Designing a minibinder against an anti-sigma factor antagonist

The surface this binder covers is a mostly helical face of an anti-sigma factor antagonist from Acidobacteriota, where hydrophobic side chains lie among serines, threonines and basic residues. All structures and binding outcomes here are computed predictions, not measurements.

The target sequence is: MASWGKSAMPLYIVEKMLDDLVLLDLRGRLILGRETADLRGRLGRLLDSGHLRIILKLEGVSYIDSSGLSTLVACYTSARKRGGDLKLTHLTTRVRDLMQITRLSTVFETYNTVEEAQKSFQASS

The 68-residue starting binder is: MLSKEEKEKFKKELIKLFNKTLKKNGKEEEEYKELKEELINDFVENTDPDDIDDNYEAFKLIVKVMLQ

In silico complex, binder last:
Amino acid sequence: MASWGKSAMPLYIVEKMLDDLVLLDLRGRLILGRETADLRGRLGRLLDSGHLRIILKLEGVSYIDSSGLSTLVACYTSARKRGGDLKLTHLTTRVRDLMQITRLSTVFETYNTVEEAQKSFQASS
Amino acid sequence: MLSKEEKEKFKKELIKLFNKTLKKNGKEEEEYKELKEELINDFVENTDPDDIDDNYEAFKLIVKVMLQ
């Protein structure tokens, strides 16, 4: 059975610069509390520093609640408001199903790999 | 955590927004009653005071796309 519960692992955010893009590799639980606050804080600082093209890698996201989902949407709208964009990669089955049920698949651009997301930024801008 | 008073106020705002979006898209409230209740309660119980404005905007976008 997949790890649904409240994992002992906190959210890890691994930041990597990819040319003019920033990759945030999320590992753990994206839930209300320190986890969502950490992501909001990290993204806010990146946007304030002029890093407006963001890729979130979700392969390591074992669980997400409604606060985590709302945080993803808030991060997306903040990036878009500043003329940037935020794209998702490596959606787990659970996250993909959640995106379909909420129809947020119509809002987010999702890709299977980081390389595909990187190419999408080059084609758009 | 939101106080009881803050939760009641936020809940009222989310209900108002959900209902407005239903009418805008020609949707019947009865068909969406369970979804409305579950989504609003989840947001109310999982919003910290500092996140109210951001979560309201996120809720608005979510409902907009779900009810289209």
């Amino acid at each position: 059975m997949a790890s649904w519960g409240k994992s002992a692992m906190p959210l890890y955010i691994v930041e990597k610069m990819l040319d003019d893009l920033v990759l945030l590799d999320l590992r753990g639980r994206l839930i209300l509390g320190r986890e969502t606050a950490d992501l909001r804080g990290r993204l806010g600082r990146l946007l304030d520093s002029g890093h407006l093209r963001i890729i979130l890698k979700l392969e390591g996201v074992s669980y997400i609640d409604s606060s985590g989902l709302s945080t993803l949407v808030a991060c997306y709208t903040s990036a878009r408001k500043r003329g940037g964009d935020l794209k998702l990669t490596h959606l787990t089955t659970r996250v993909r199903d959640l995106m379909q049920i909420t129809r947020l698949s119509t809002v987010f651009e999702t890709y299977n790999t980081v390389e595909e997301a990187q190419k999408s930024f080059q084609a758009s801008s | 955590m939101l106080s009881k008073e803050e939760k009641e106020k936020f809940k009222k705002e989310l209900i108002k927004l959900f209902n407005k979006t239903l009418k805008k898209n020609g949707k019947e409230e009865e068909e969406y009653k369970e979804l409305k209740e579950e989504l609003i309660n989840d947001f109310v119980e999982n919003t910290d005071p500092d996140d109210i404005d951001d979560n309201y905007e996120a809720f608005k976008l979510i409902v907009k796309v779900m009810l289209q």

From the binder's second helix, Asp42 hydrogen-bonds to target Ser66 and Phe43 rests against Ser70. From its third, Ala58, Leu61 and Ile62 gather around target Val73, while Asn55 hydrogen-bonds to Arg40. Each mutant is made from, and compared with, the running best, initially this design.

Here Val65Trp and Met66Tyr are examined together. Predicted binding is diminished, and the starting design stays. The original side chains, late in the third helix, lie against target Arg103 and Thr102, respectively. The mutant cannot be placed reliably on the target, so crowding by the aromatic rings is only a possible explanation.

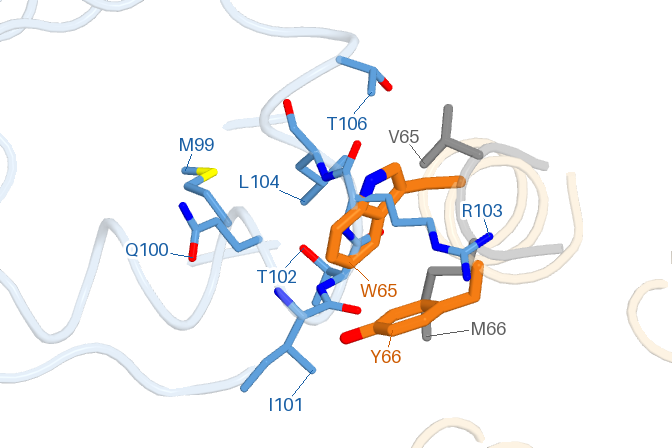
Val65Trp and Met66Tyr are overlaid on the earlier pose near target Thr102 and Arg103, with old side chains gray, new ones orange and target residues blue. In every panel, a dashed line is a polar contact in that particular model; the description keeps to bonds found in a majority of the models.

Binding is evaluated for Glu45Thr, which neither helps nor hurts in the prediction. Neither side chain at this second-helix position makes a lasting contact with the target, and Glu45 stays.

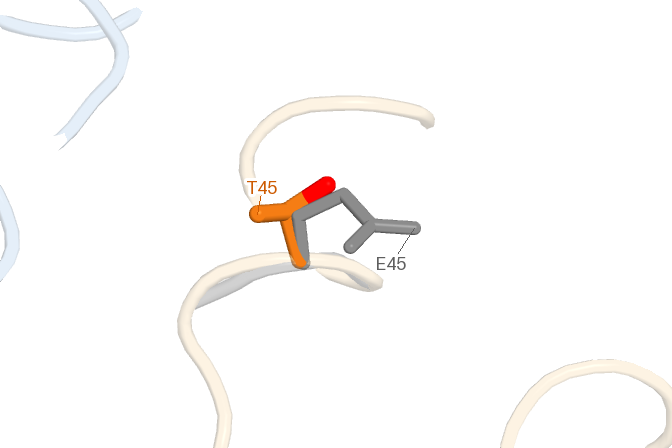
Glu45Thr is shown with the old binder laid onto the new pose.

Engineered into the running best, Ile62Met greatly tightens predicted binding. Isoleucine meets target Val73, whereas methionine also reaches Ser70 and Leu104, suggesting that a longer, unbranched side chain fits this largely hydrophobic patch better. Elsewhere, binder Glu38 gains a hydrogen bond to target Ser66. Met62 is carried forward.

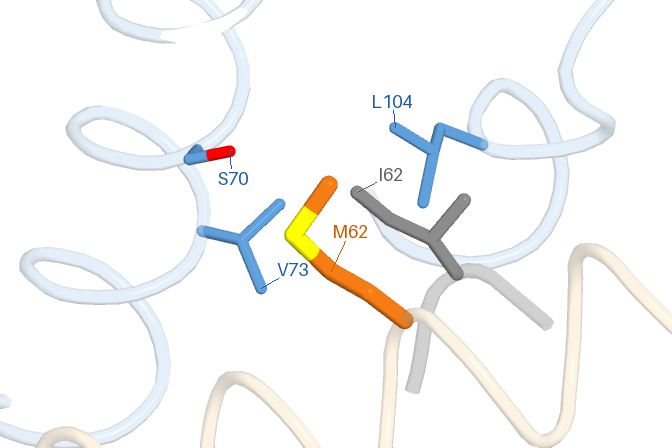
Ile62Met is shown with target Ser70, Val73 and Leu104.

For Asp53Gly with Val65Thr, the computed verdict is a large loss, and both are dropped. In the third helix, glycine gives up a faint contact with target Lys81, while threonine keeps valine's contacts with target Leu104 and Val107 and adds Arg103. These changes hardly explain the loss. Glycine may destabilize the helix, or a hydroxyl may sit poorly among hydrophobic neighbors.

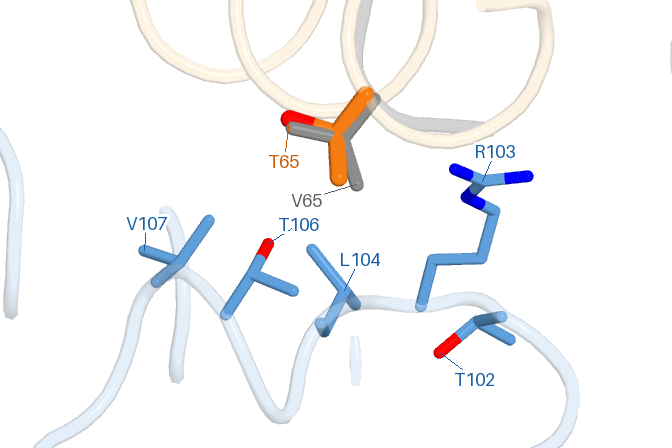
Val65Thr is shown with target Arg103, Leu104 and Val107.

With Asp54Thr and Asn55Arg in place, predicted binding falls sharply. Binder Asp54 has a hydrogen bond to target Ser78 and a salt bridge to Lys81, but threonine only grazes the surface. Arg55 replaces a hydrogen bond to target Arg40 with a like charge beside it, and binder Glu38 loses its bond to Ser66. Poorer charge matching is a plausible cause, and neither mutation is kept.

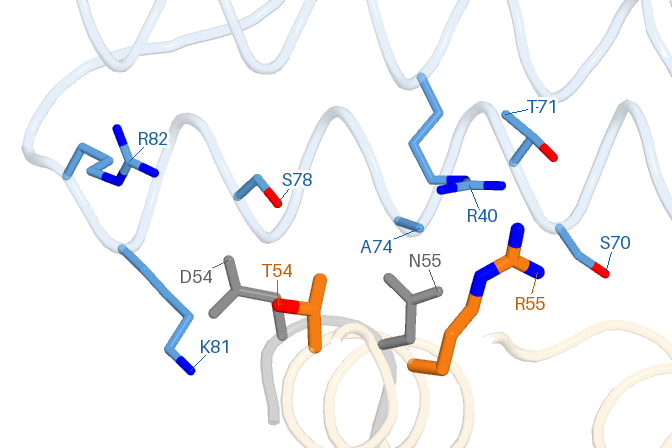
Asp54Thr and Asn55Arg are shown with target Arg40, Ser78 and Lys81.

Here Ala58Tyr and Val65Glu are examined. Modelled binding is greatly diminished, and the pair is discarded. Binder Ala58 nestles against target Val73, Ala74 and Thr77, and Val65 against Leu104 and Val107. No dependable arrangement emerges for the mutant. Tyrosine may be too large, or glutamate's charge may be costly on a hydrophobic surface.

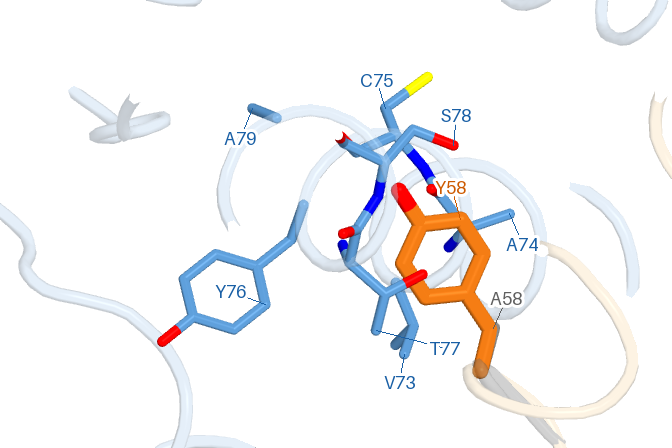
Ala58Tyr is overlaid on the earlier pose near target Val73, Ala74 and Thr77.

Binding is evaluated for Asp54Tyr with Met66Leu, a pair predicted to hurt it badly. Tyrosine removes the carboxylate that engages target Ser78 and Lys81, and leucine alters the side chain lying against target Thr102. The mutant's placement is too uncertain to reveal new contacts, and the running best stands.

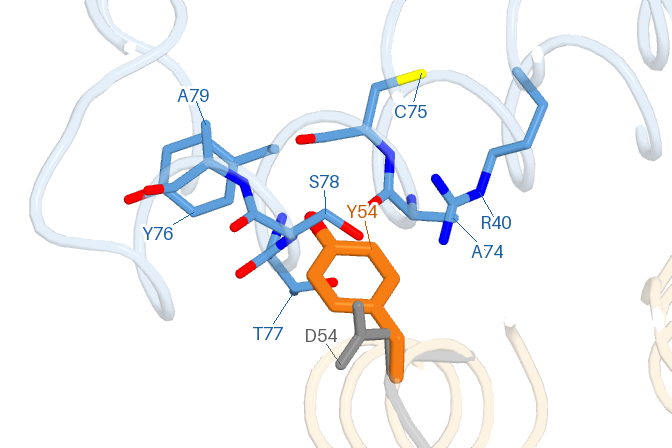
Asp54Tyr is overlaid on the earlier pose near target Ala74, Thr77 and Ser78.

Engineered into the second helix, Asp42Thr and Glu45Lys roughly preserve predicted binding. Threonine still touches target Ser67 but loses aspartate's hydrogen bonds to Ser66 and Ser67. Lysine reaches target Leu32, where glutamate has no lasting contact. Loss and gain may cancel, and neither mutation is adopted.

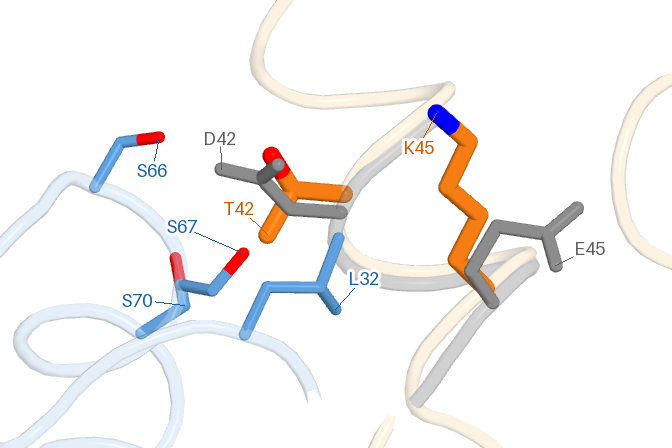
Asp42Thr and Glu45Lys are shown with target Leu32, Ser66 and Ser67.

For Asp53Glu, the computed verdict is neutral. The longer side chain turns a glancing contact with target Lys81 into a salt bridge, whose benefit is perhaps offset by the cost of shedding water and ordering flexible side chains. The binder keeps Asp53.

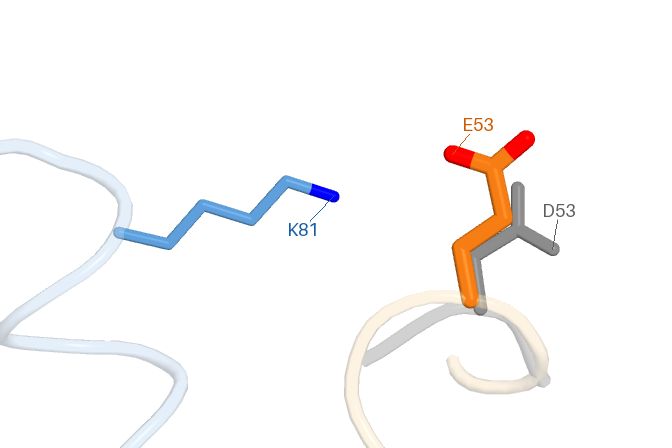
Asp53Glu is shown with target Lys81.

With Glu38Val in place, predicted binding falls. The second-helix glutamate lies against target Ser66 and hydrogen-bonds to it, while the short, nonpolar valine scarcely reaches it. That polar contact appears useful, and Glu38 stays.

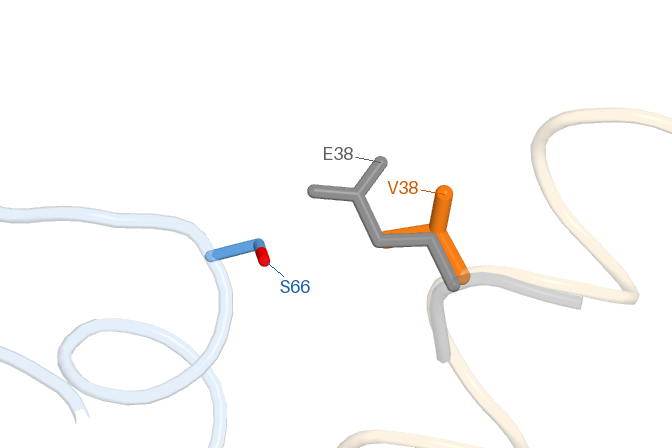
Glu38Val is shown with target Ser66.

Here Met66Leu is examined alone. Predicted binding is diminished, so Met66 remains. Both side chains contact target Thr102, but binder Glu38 loses its hydrogen bond to target Ser66, hinting that branched leucine shifts how the binder sits. The loss is larger when Asp54Tyr accompanies this mutation, which suggests that the tyrosine does harm of its own.

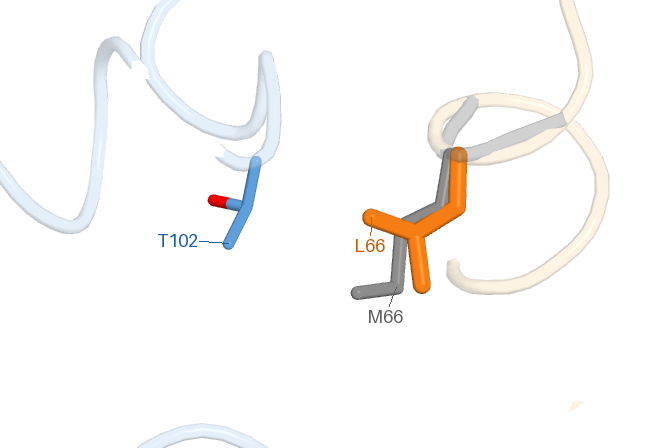
Met66Leu is shown with target Thr102.

Binding is evaluated for Asp42Asn with Asn46Met, a second-helix pair predicted to help greatly. Where Asp42 hydrogen-bonds to target Ser66 and Ser67, Asn42 bonds to Ser70 and to both the side chain and backbone of Ser66. Binder position 46 trades a hydrogen bond to target Thr36 for packing against Ser70, and Met62 now also reaches target Leu69. The helices seem to settle more snugly, though neither mutation can be credited alone. Both are carried forward.

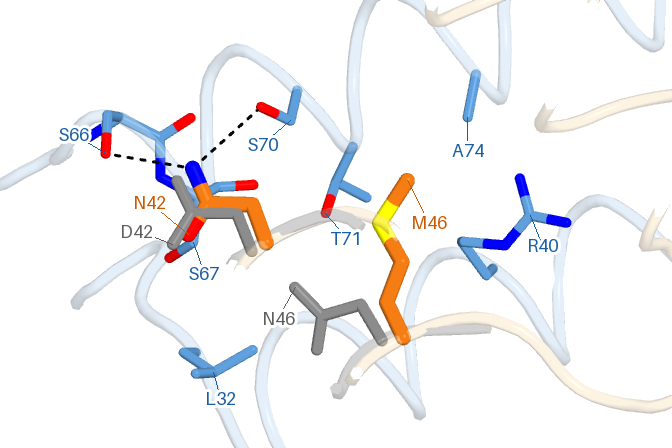
Asp42Asn and Asn46Met are shown with target Ser66, Ser67 and Ser70.

Engineered into the running best, Glu34Asp leaves predicted binding about the same. This second-helix position has no persistent target contact with either acid, and the mutation is set aside.

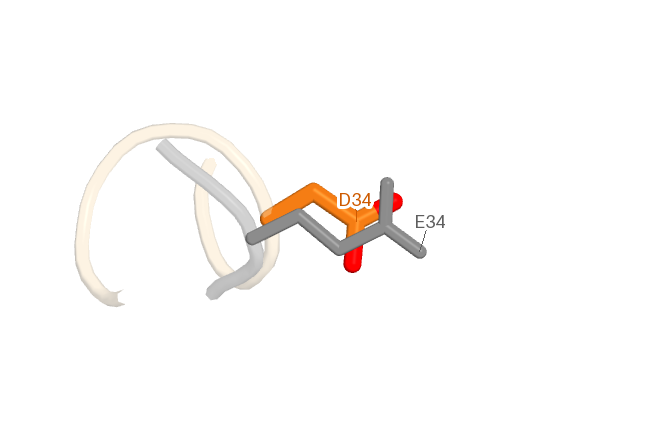
Glu34Asp is shown with no target residue close enough to draw.

For Asn55Tyr with Gln68Asp, the computed verdict is a loss, and neither is kept. Locally, both look favorable: Tyr55 retains a hydrogen bond to target Arg40 and leans on Arg40 and Ala74, while Asp68, at the binder's tail, converts a faint contact with target Arg103 into a salt bridge. The cost may lie at binder Asn42, which loses its bonds to target Ser70 and the Ser66 backbone, although it and Met46 gain contacts with Ser67.

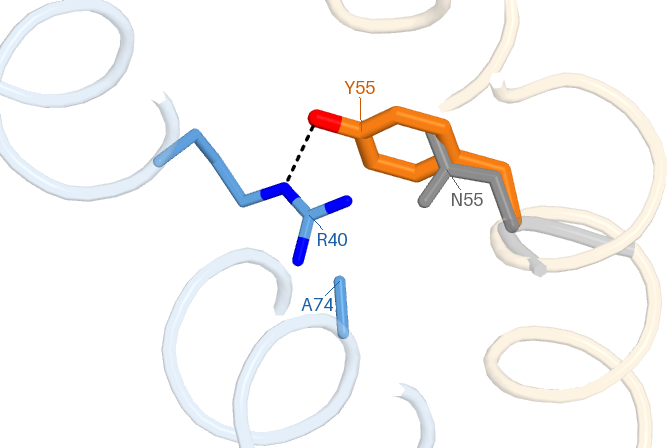
Asn55Tyr is shown with target Arg40 and Ala74.

With Asn55Asp and Glu57Asp in place, predicted binding rises. On the third helix, Asp55 turns a hydrogen bond to target Arg40 into a salt bridge, and Asp57 pairs with target Lys81, whereas glutamate only brushes Thr77. Binder Glu45, Asp51 and Asp54 gain packing against target Leu32, Arg40 and Ser78, respectively, while Val65 loses touch with Val107. Better charge pairing probably explains the joint gain, and both mutations are carried forward.

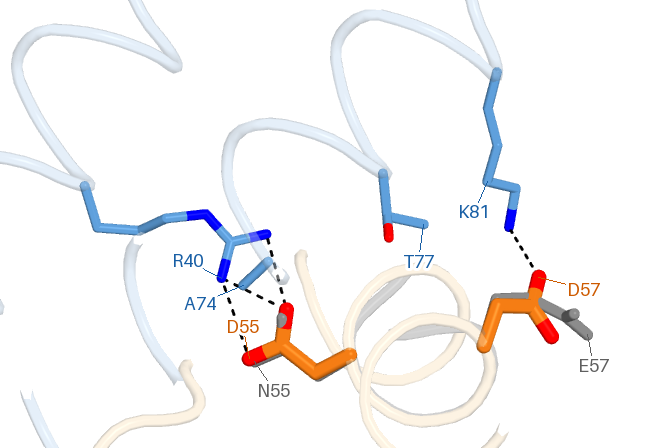
Asn55Asp and Glu57Asp are shown with target Arg40, Thr77 and Lys81.

Here Leu39Met is examined. Predicted binding is essentially unaffected. The second-helix leucine's marginal contact with target Ser70 disappears, as does binder Asn42's hydrogen bond to that serine, so this bond alone seems not to be decisive. Leu39 stays.

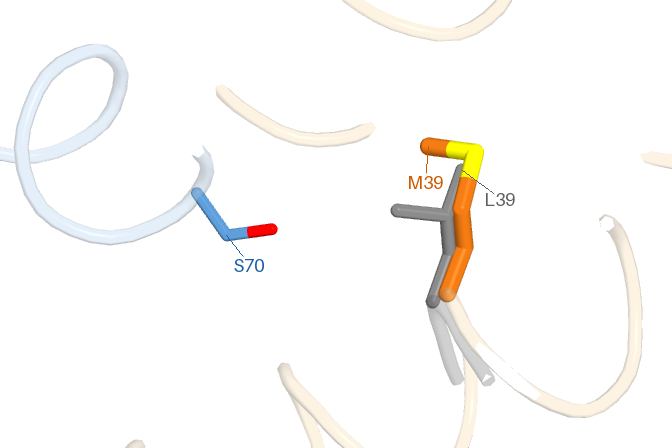
Leu39Met is shown with target Ser70.

The best design overall carries Asp42Asn, Asn46Met, Asn55Asp, Glu57Asp and Ile62Met. It is predicted to bind far better than the starting design, and its interface is modelled with confidence.

Its sequence is: MLSKEEKEKFKKELIKLFNKTLKKNGKEEEEYKELKEELINNFVEMTDPDDIDDDYDAFKLMVKVMLQ

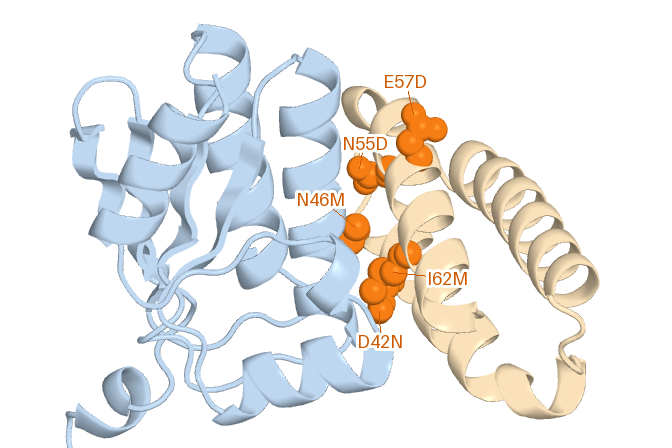
The whole final complex is shown with the target pale blue, the binder pale orange and side chains that differ from the start as orange spheres.

Against this target, the predictions favor well-fitted hydrophobic side chains on the binder's third helix. Methionine at 62, spanning target Leu69, Ser70, Val73 and Leu104, gives the clearest individual gain, and methionine is preferred to leucine at 66. Ala58, Leu61 and Val65 complete this patch. Mutants with a bulky residue at 58, or an aromatic, polar or charged one at 65, all fare worse, although each carries a second mutation.

Opposite target Ser66, Ser67 and Ser70, the predictions favor hydrogen bonding from binder Glu38, along with the pairing of polar Asn42 and nonpolar Met46. Opposite target Arg40 and Lys81, they favor aspartates at binder positions 54, 55 and 57. They argue against removing the acid at 38 or 54, placing a positive charge beside target Arg40, or assuming that every added salt bridge helps.